Side-chain changes in a minibinder for a YCII-related protein

The starting design was a 94-residue minibinder set against a YCII-related domain-containing protein from Chitinophaga terrae. All structures, and every gain, loss or lack of change in affinity described here, were estimated by computation rather than measured.

Target sequence: MGPVDYNSLHHAMVFFERLKENDKRREAFYSCLEQRGKVCLRGNAQNNACEFILFFVSDHSELWELIEQDPGIQSGYCRLTDAYPVLLTATRQTASPSAIK

Starting binder sequence: PPLYKPTLEEVEEALDRLDELGEIEFYLYNKNDPDAFLRLLVEAHKNEDADDDDEDAYYYTVTIQRGDDEYTLRITDAEMLKRIVKNFARVFLQ

Computed backbone of the complex, before any changes:
């Protein structure tokens, strides 16, 4: 048997329910994750309700670590409602990220 | 035909007919920010290279578009597909 194969990278579509408004800590947490490539896409209703986040993680353990570190989860004003492993097969951006500036 | 600002019931009814329709397009609007919307294109596919008994013979895609960015997810489980699409609709209805 050759070297241990790298585990395939995983995308997970995750949904949260918010019980109160996000604060600066949670926004900074997810902005950091976006900059590091761990969050591909997120969206929510501005004032309430469900949120969705598409994560890109190395394995299932990393996903749960990131969710556990979420300041909203730690403070109890968000809860996880659903998490789905998904296969991301294509992305398209109509403008080059480096060329936009 | 596109569904604009569907209710959850309309989303469920459309998804129940997905295999018949082949594709469904949703536009989900945020009531508090009418300029922020999410386009979902939900498609049913048959893998022409696979046998009908193959577990990869049939699959679905969900294309999520926000502004200029587009993400396509492949999903083989019809129940997971319905849950994901309904959850997207709930995000914009609440």
């Amino acid at each position: 048997m050759g070297p241990v194969d790298y585990n395939s990278l995983h995308h997970a579509m995750v949904f949260f329910e918010r019980l109160k408004e996000n604060d600066k800590r949670r926004e900074a947490f997810y902005s950091c994750l976006e900059q590091r490539g761990k969050v591909c896409l997120r969206g929510n209703a501005q004032n309430n309700a469900c949120e969705f986040i598409l994560f890109f993680v190395s394995d299932h353990s990393e996903l749960w670590e990131l969710i556990e570190q979420d300041p909203g989860i730690q403070s109890g004003y968000c809860r996880l409602t659903d998490a789905y492993p998904v296969l991301l097969t294509a992305t398209r951006q109509t403008a080059s990220p480096s060329a936009i500036k | 035909p596109p569904l604009y600002k569907p209710t959850l019931e309309e989303v469920e009814e459309a998804l129940d007919r997905l295999d018949e329709l082949g594709e469904i397009e949703f536009y989900l609007y945020n009531k508090n920010d009418p300029d922020a919307f999410l386009r979902l294109l939900v498609e049913a596919h048959k893998n022409e290279d696979a046998d009908d008994d193959d577990e990869d013979a049939y699959y679905y895609t969900v294309t999520i578009q926000r502004g200029d960015d587009e993400y396509t997810l492949r999903i083989t489980d019809a129940e997971m597909l319905k849950r994901i699409v309904k959850n997207f609709a709930r995000v914009f209805l609440q």

The binder's fifth strand lay alongside a target strand, with binder Glu70, Thr72 and Arg74 making backbone hydrogen bonds to the stretch from target Leu87 to Arg92. On the same binder strand, Tyr71 and Leu73 faced a largely nonpolar surface that included target Leu41, Val86 and Leu88. The binder's second helix covered target Met13, Phe15, Phe52 and Tyr84. Each new design was made from the running best and compared with it.

1. The change F88M was expected to enhance affinity, and this design became the running best. In the binder's second helix, Phe88 had rested against target Met13, Phe15 and Phe52. Methionine kept both aromatic partners but gave up Met13, and binder Arg66 gained a hydrogen bond to the backbone of target Asn44. A flexible, nonpolar chain may fit beside the two rings more easily than a third rigid ring does.

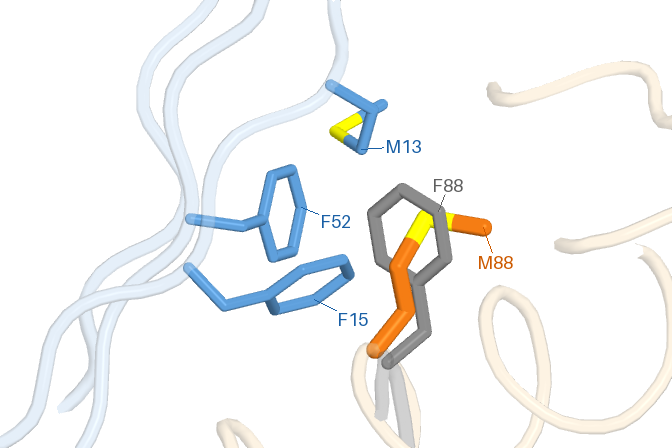
F88M near target Met13, Phe15 and Phe52, with the old side chain in gray, the new one in orange and target residues in blue. In every panel, a dashed line is a polar contact in that particular model; a bond that most other predictions lack is treated as absent in the text.

2. With L73E, affinity was expected to fall sharply. Leu73, on the binder's fifth strand, had lain against target Leu54, Val86 and Leu88. Glutamate instead touched target Met13 and hydrogen-bonded to His11. The binder shifted, and its Leu38 and Ile64 lost their nonpolar partners. The new bond probably could not repay the cost of placing a charge in a hydrophobic patch.

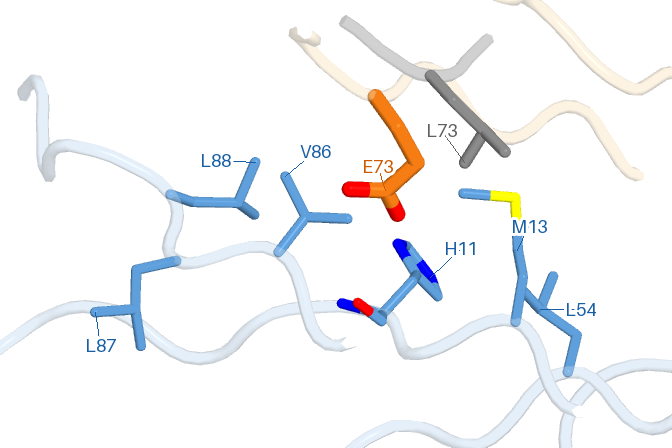
L73E with target His11, Met13, Leu54, Val86 and Leu88.

3. Together, E70K and L73V were expected to reduce affinity. On the fifth strand, Lys70 lost the backbone pairing that glutamate had made with target Arg92, and it brought like charges together. The shorter Val73 reached target Val86 but no longer Leu54 or Leu88. Either repulsion or thinner packing could account for the loss.

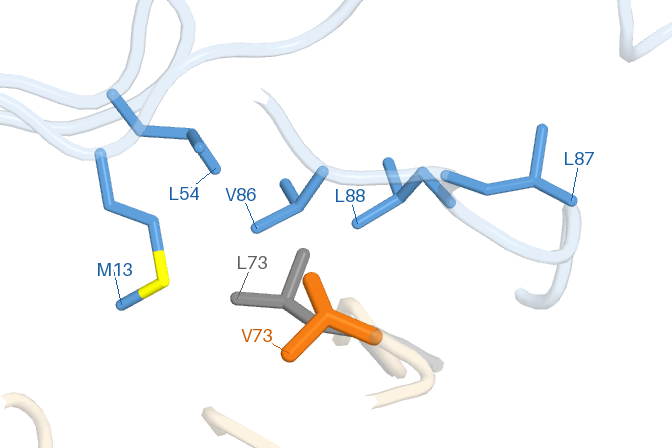
L73V with target Leu54, Val86 and Leu88.

4. The helix changes R83Q and M88E were expected to reduce affinity greatly. No reliable arrangement of the complex emerged, so the new contacts could not be read. Previously, binder Arg83 had leaned on target Tyr84, and Met88 on target Phe15 and Phe52. A carboxylate beside two phenyl rings was a plausible cause, although it was not tested alone.

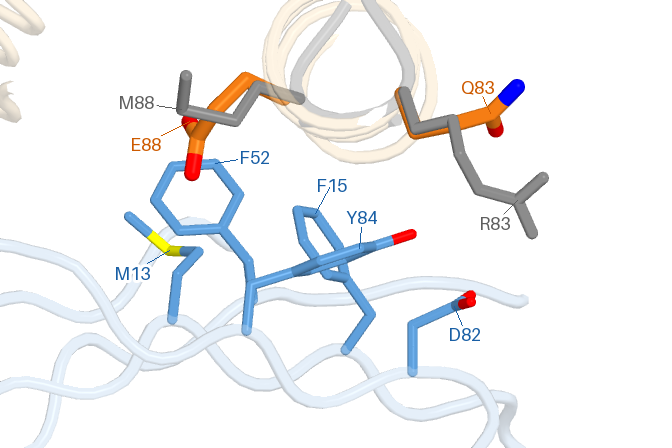
R83Q and M88E laid onto the earlier design's pose, near target Phe15, Phe52 and Tyr84.

5. R90H was expected to lower affinity. At this position late in the binder's helix, arginine and histidine both merely grazed target Cys50. The hydrogen bond from binder Arg66 to target Asn44 disappeared, but the local contacts offered no clear explanation.

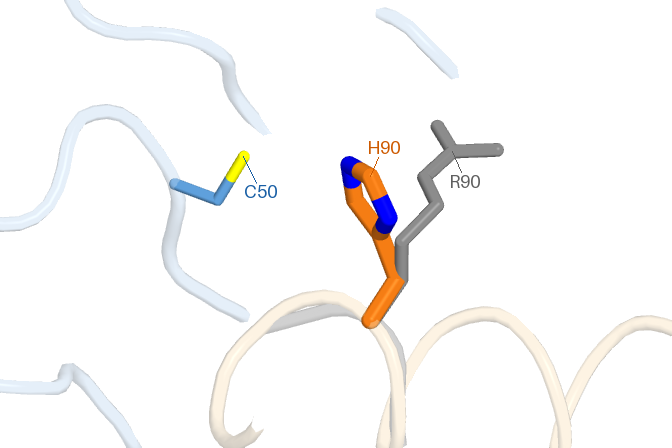
R90H beside target Cys50, with the old binder laid onto the new pose.

6. I84S was expected to leave affinity essentially unchanged, and was not carried forward. Like isoleucine, serine at this helix position touched target Tyr84, and it added a hydrogen bond to that residue. Elsewhere, some contacts formed while binder Leu73 lost target Leu54 and binder Phe92 lost target Phe52. Polar gains may have balanced nonpolar losses.

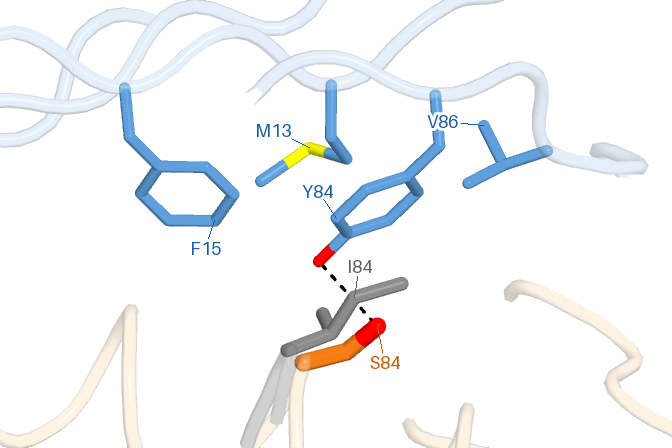
I84S with target Met13, Phe15, Tyr84 and Val86.

7. For I64W with D68A, a large drop in affinity was expected. On the binder's fourth strand, tryptophan kept isoleucine's contact with target Leu41 and extended to Phe52, while binder Leu38 lost its own contact with that ring. In the following loop, Ala68 gave up aspartate's contact with target Thr94. The bulky indole may have displaced its neighbors, but the two effects could not be separated.

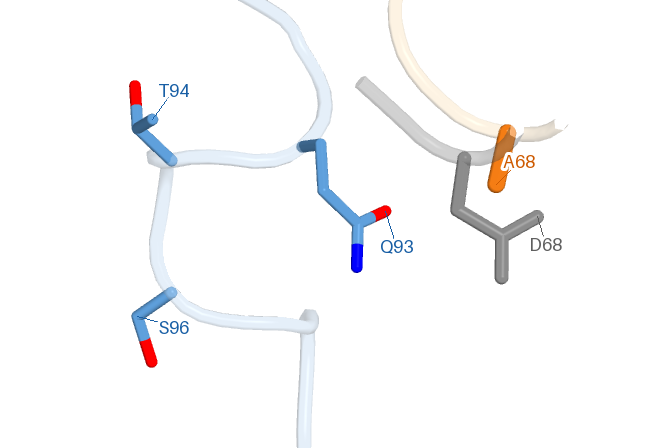
D68A near target Gln93, Thr94 and Ser96.

8. The pair D68N and V91A was expected to enhance affinity, and both changes entered the running best. Asn68 stayed against target Thr94 and added a backbone hydrogen bond to it. In the helix, Ala91 shed valine's contacts with target Asn44, Cys50 and Glu51, retained Phe52 and the bond to Asn48, and gained a backbone bond with Ala45. The smaller side chain may have let the main chains approach more closely, though neither change could be credited alone.

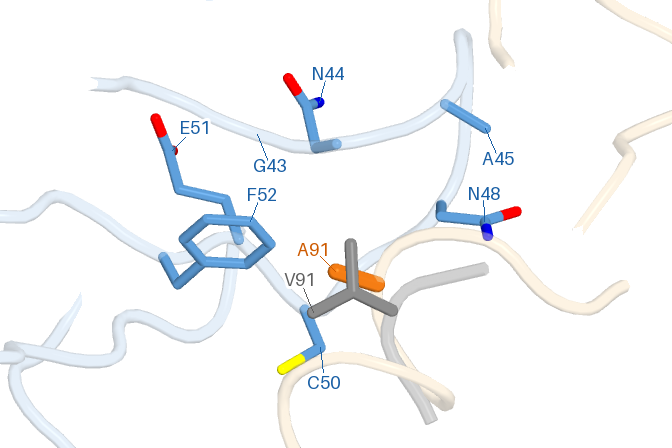
V91A with target Asn44, Ala45, Asn48, Cys50, Glu51 and Phe52.

9. Combining N30R and E70R was expected to reduce affinity. In a binder loop, Arg30 exchanged asparagine's contact with target Ala45 for a hydrogen bond to the backbone of target Asn44. Arg70 lost glutamate's salt bridge and backbone pairing with target Arg92, and binder Asn68 lost its backbone bond to target Thr94. As with lysine earlier, a positive charge here seemed to loosen this end of the paired strands.

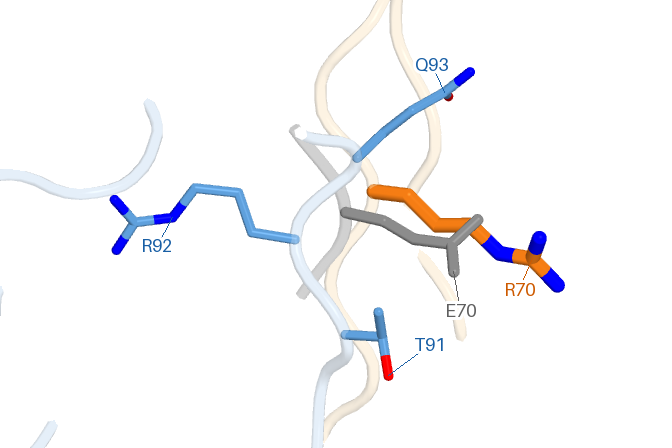
E70R near target Thr91, Arg92 and Gln93.

10. When N30R was paired with F92R, affinity was expected to decline steeply. Arg30 again bonded to the backbone of target Asn44. Phe92, at the end of the binder's helix, had covered target Gly43, Asn44 and Phe52, whereas arginine only brushed Ala45 and Asn48. Losing that aromatic cover was a likely cause, although Arg30 may have contributed.

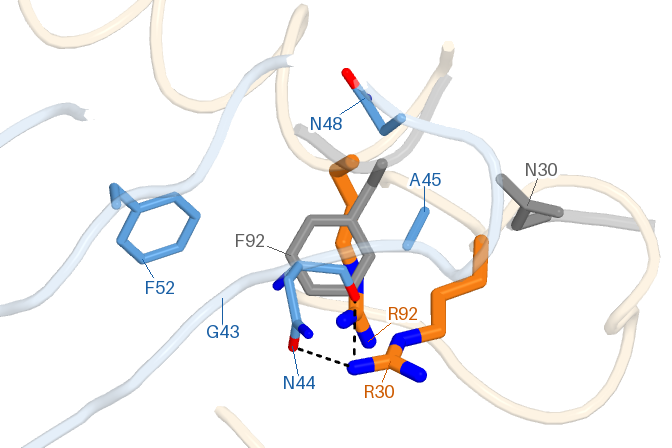
F92R and N30R with target Gly43, Asn44, Ala45, Asn48 and Phe52.

11. Lower affinity was expected from L93S. Leucine, in the binder's terminal loop, had made only glancing contact with target Asn48, and serine made none consistently. So small a difference at the interface did not explain the outcome.

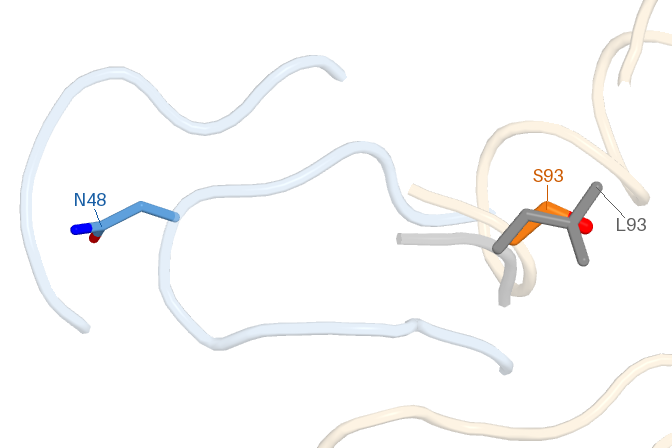
L93S near target Asn48.

12. Y71S and L73M, both on the fifth strand, were expected to reduce affinity substantially. Binder Tyr71 had hydrogen-bonded to the backbone of target Cys40 and lain among Cys40, Leu41, Leu54, Leu88 and Thr91. Serine preserved almost none of this, while Met73 kept target Val86 and traded Leu88 for Met13. The pair probably left much of the hydrophobic surface unfilled.

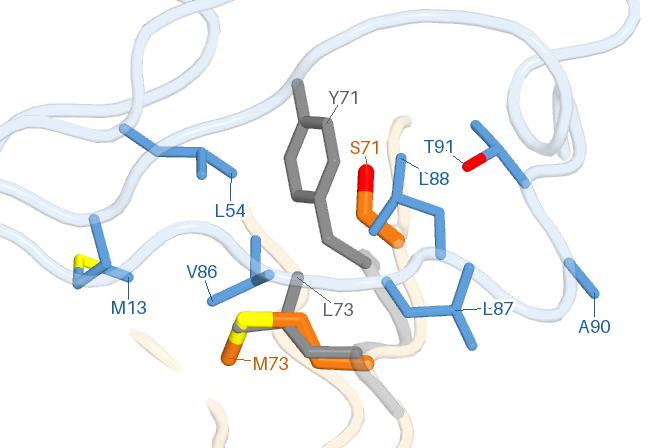
Y71S and L73M with target Met13, Leu54, Val86, Leu88 and Thr91.

13. Making L73I and R74Q on that strand was expected to weaken binding. Ile73 still met target Val86 and Leu88. Gln74, like arginine, paired with the backbone of target Leu87 and touched Leu87 and Thr89. With the partners unchanged, the contacts gave no reason for the loss, though altered branching or charge might have mattered.

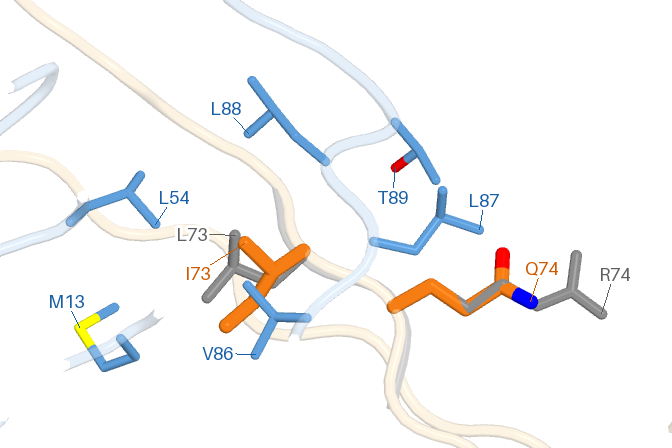
L73I and R74Q with target Val86, Leu87, Leu88 and Thr89.

14. A reduction in affinity was expected for A36I with L38D. Binder loop position 36 had no lasting contact with the target in either form. On the third strand, Leu38 had touched target Phe52, and aspartate did not. Binder Tyr71 also lost target Leu54. A short, charged side chain appeared ill suited to this aromatic neighborhood, although it was not tested separately.

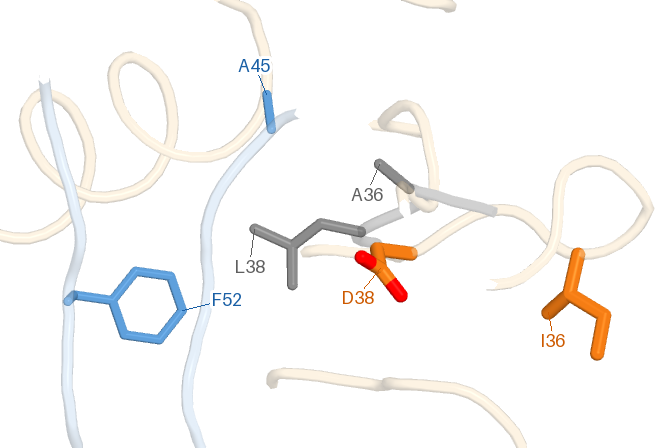
L38D and A36I near target Ala45 and Phe52.

15. On its own, Y71Q was expected to reduce affinity. Glutamine preserved the binder's hydrogen bond to the backbone of target Cys40, but of tyrosine's packing partners only target Leu88 remained. This suggested that the ring's broad nonpolar surface supplied something the hydrogen bond alone could not.

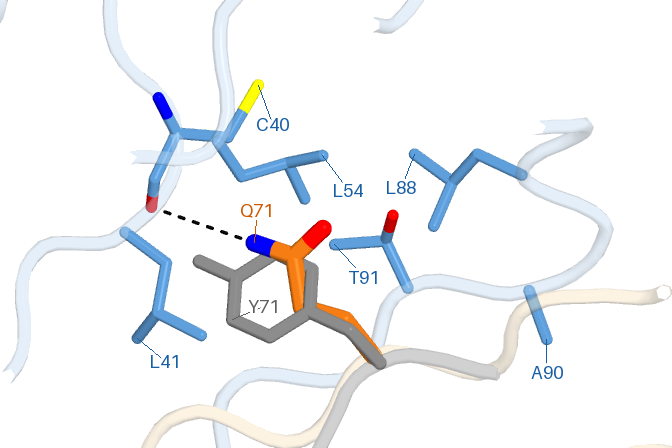
Y71Q with target Cys40, Leu41, Leu54, Leu88 and Thr91.

16. With M88I, affinity was expected to decrease. Isoleucine met target Phe15 and Phe52 just as methionine had, and binder Asn87 even gained a hydrogen bond to target Asp82, so contacts alone did not explain the result. Since methionine had also surpassed phenylalanine, this helix site may prefer a slender, unbranched chain.

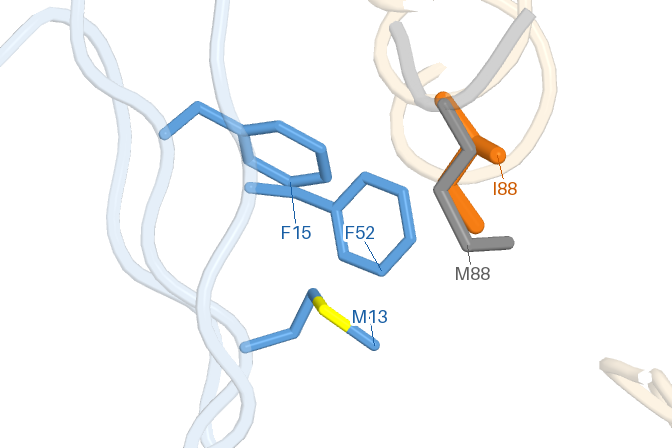
M88I with target Met13, Phe15 and Phe52.

17. I64A was expected to diminish affinity. Isoleucine on the binder's fourth strand had sat firmly against target Leu41, which alanine scarcely reached. Shortening the side chain probably left a gap between nonpolar surfaces.

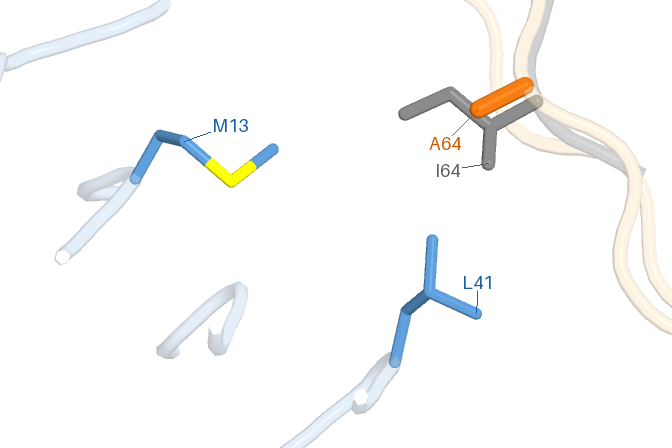
I64A near target Met13 and Leu41.

18. The combination of I64L and R90H was expected to reduce affinity markedly. Leu64 kept target Leu41 and, like tryptophan earlier, also reached Phe52. His90 touched target Cys50 as arginine had. R90H alone had been less costly, albeit in an earlier running best, so leucine's different shape may have added a penalty despite its extra contact.

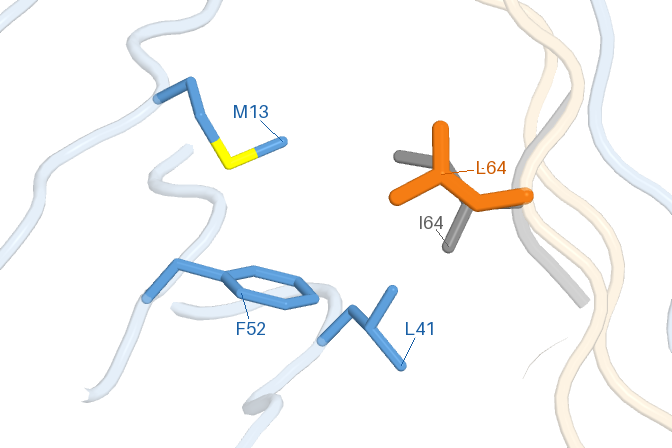
I64L with target Met13, Leu41 and Phe52.

19. N30D together with R66L was expected to enhance affinity, and the design became the running best. Binder Asp30 kept target Ala45 and added contact with Gln46, including a hydrogen bond to its backbone. Binder Asn32 also came against target Gln46. On the fourth strand, Leu66 gave up arginine's bond to the backbone of target Arg42 but stayed against Leu41. A better-held loop, a nonpolar partner for Leu41, or both may have helped.

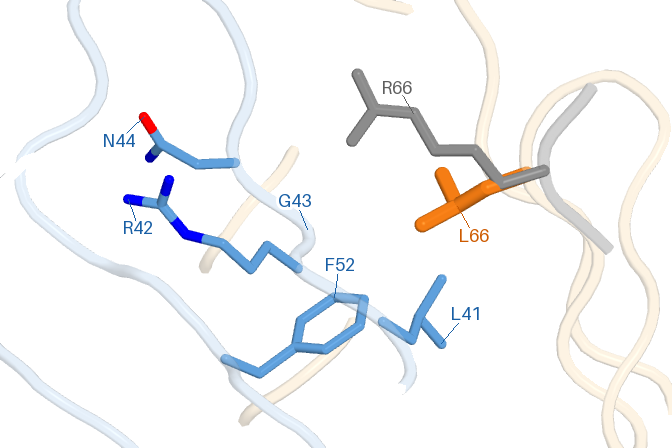
R66L with target Leu41, Arg42, Gly43, Asn44 and Phe52.

That design was the best overall, carrying N30D, R66L, D68N, F88M and V91A. Its interface was modelled with confidence, and it was expected to bind far more strongly than the starting design.

Final binder sequence: PPLYKPTLEEVEEALDRLDELGEIEFYLYDKNDPDAFLRLLVEAHKNEDADDDDEDAYYYTVTIQLGNDEYTLRITDAEMLKRIVKNMARAFLQ

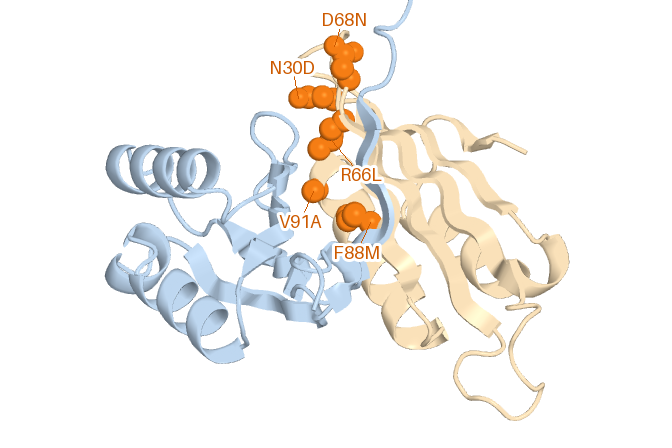
The final complex, with the target in pale blue, the binder in pale orange and side chains that differ from the start as orange spheres.

For this target, the predictions favored a binder strand paired with target Leu87 through Arg92, with an acidic Glu70 opposite the arginine. Beside that pairing, they favored the ring of binder Tyr71, leucine at 73 and isoleucine at 64 over the hydrophobic surface around target Leu41 and Leu88. Near target Phe15 and Phe52 they preferred flexible methionine at binder position 88, along with nonpolar Leu38 and Phe92. Binder position 84 tolerated a small polar residue, while Arg90 and Leu93 were best retained for reasons that remained unclear.

The predictions also favored binder Asn68 with a small Ala91, and Asp30 with Leu66, each supported only as a pair and each adding hydrogen bonds to the backbone of target loops. They disfavored designs that put a positive charge opposite target Arg92, placed charges against the hydrophobic surface, or shrank binder positions 64 and 71.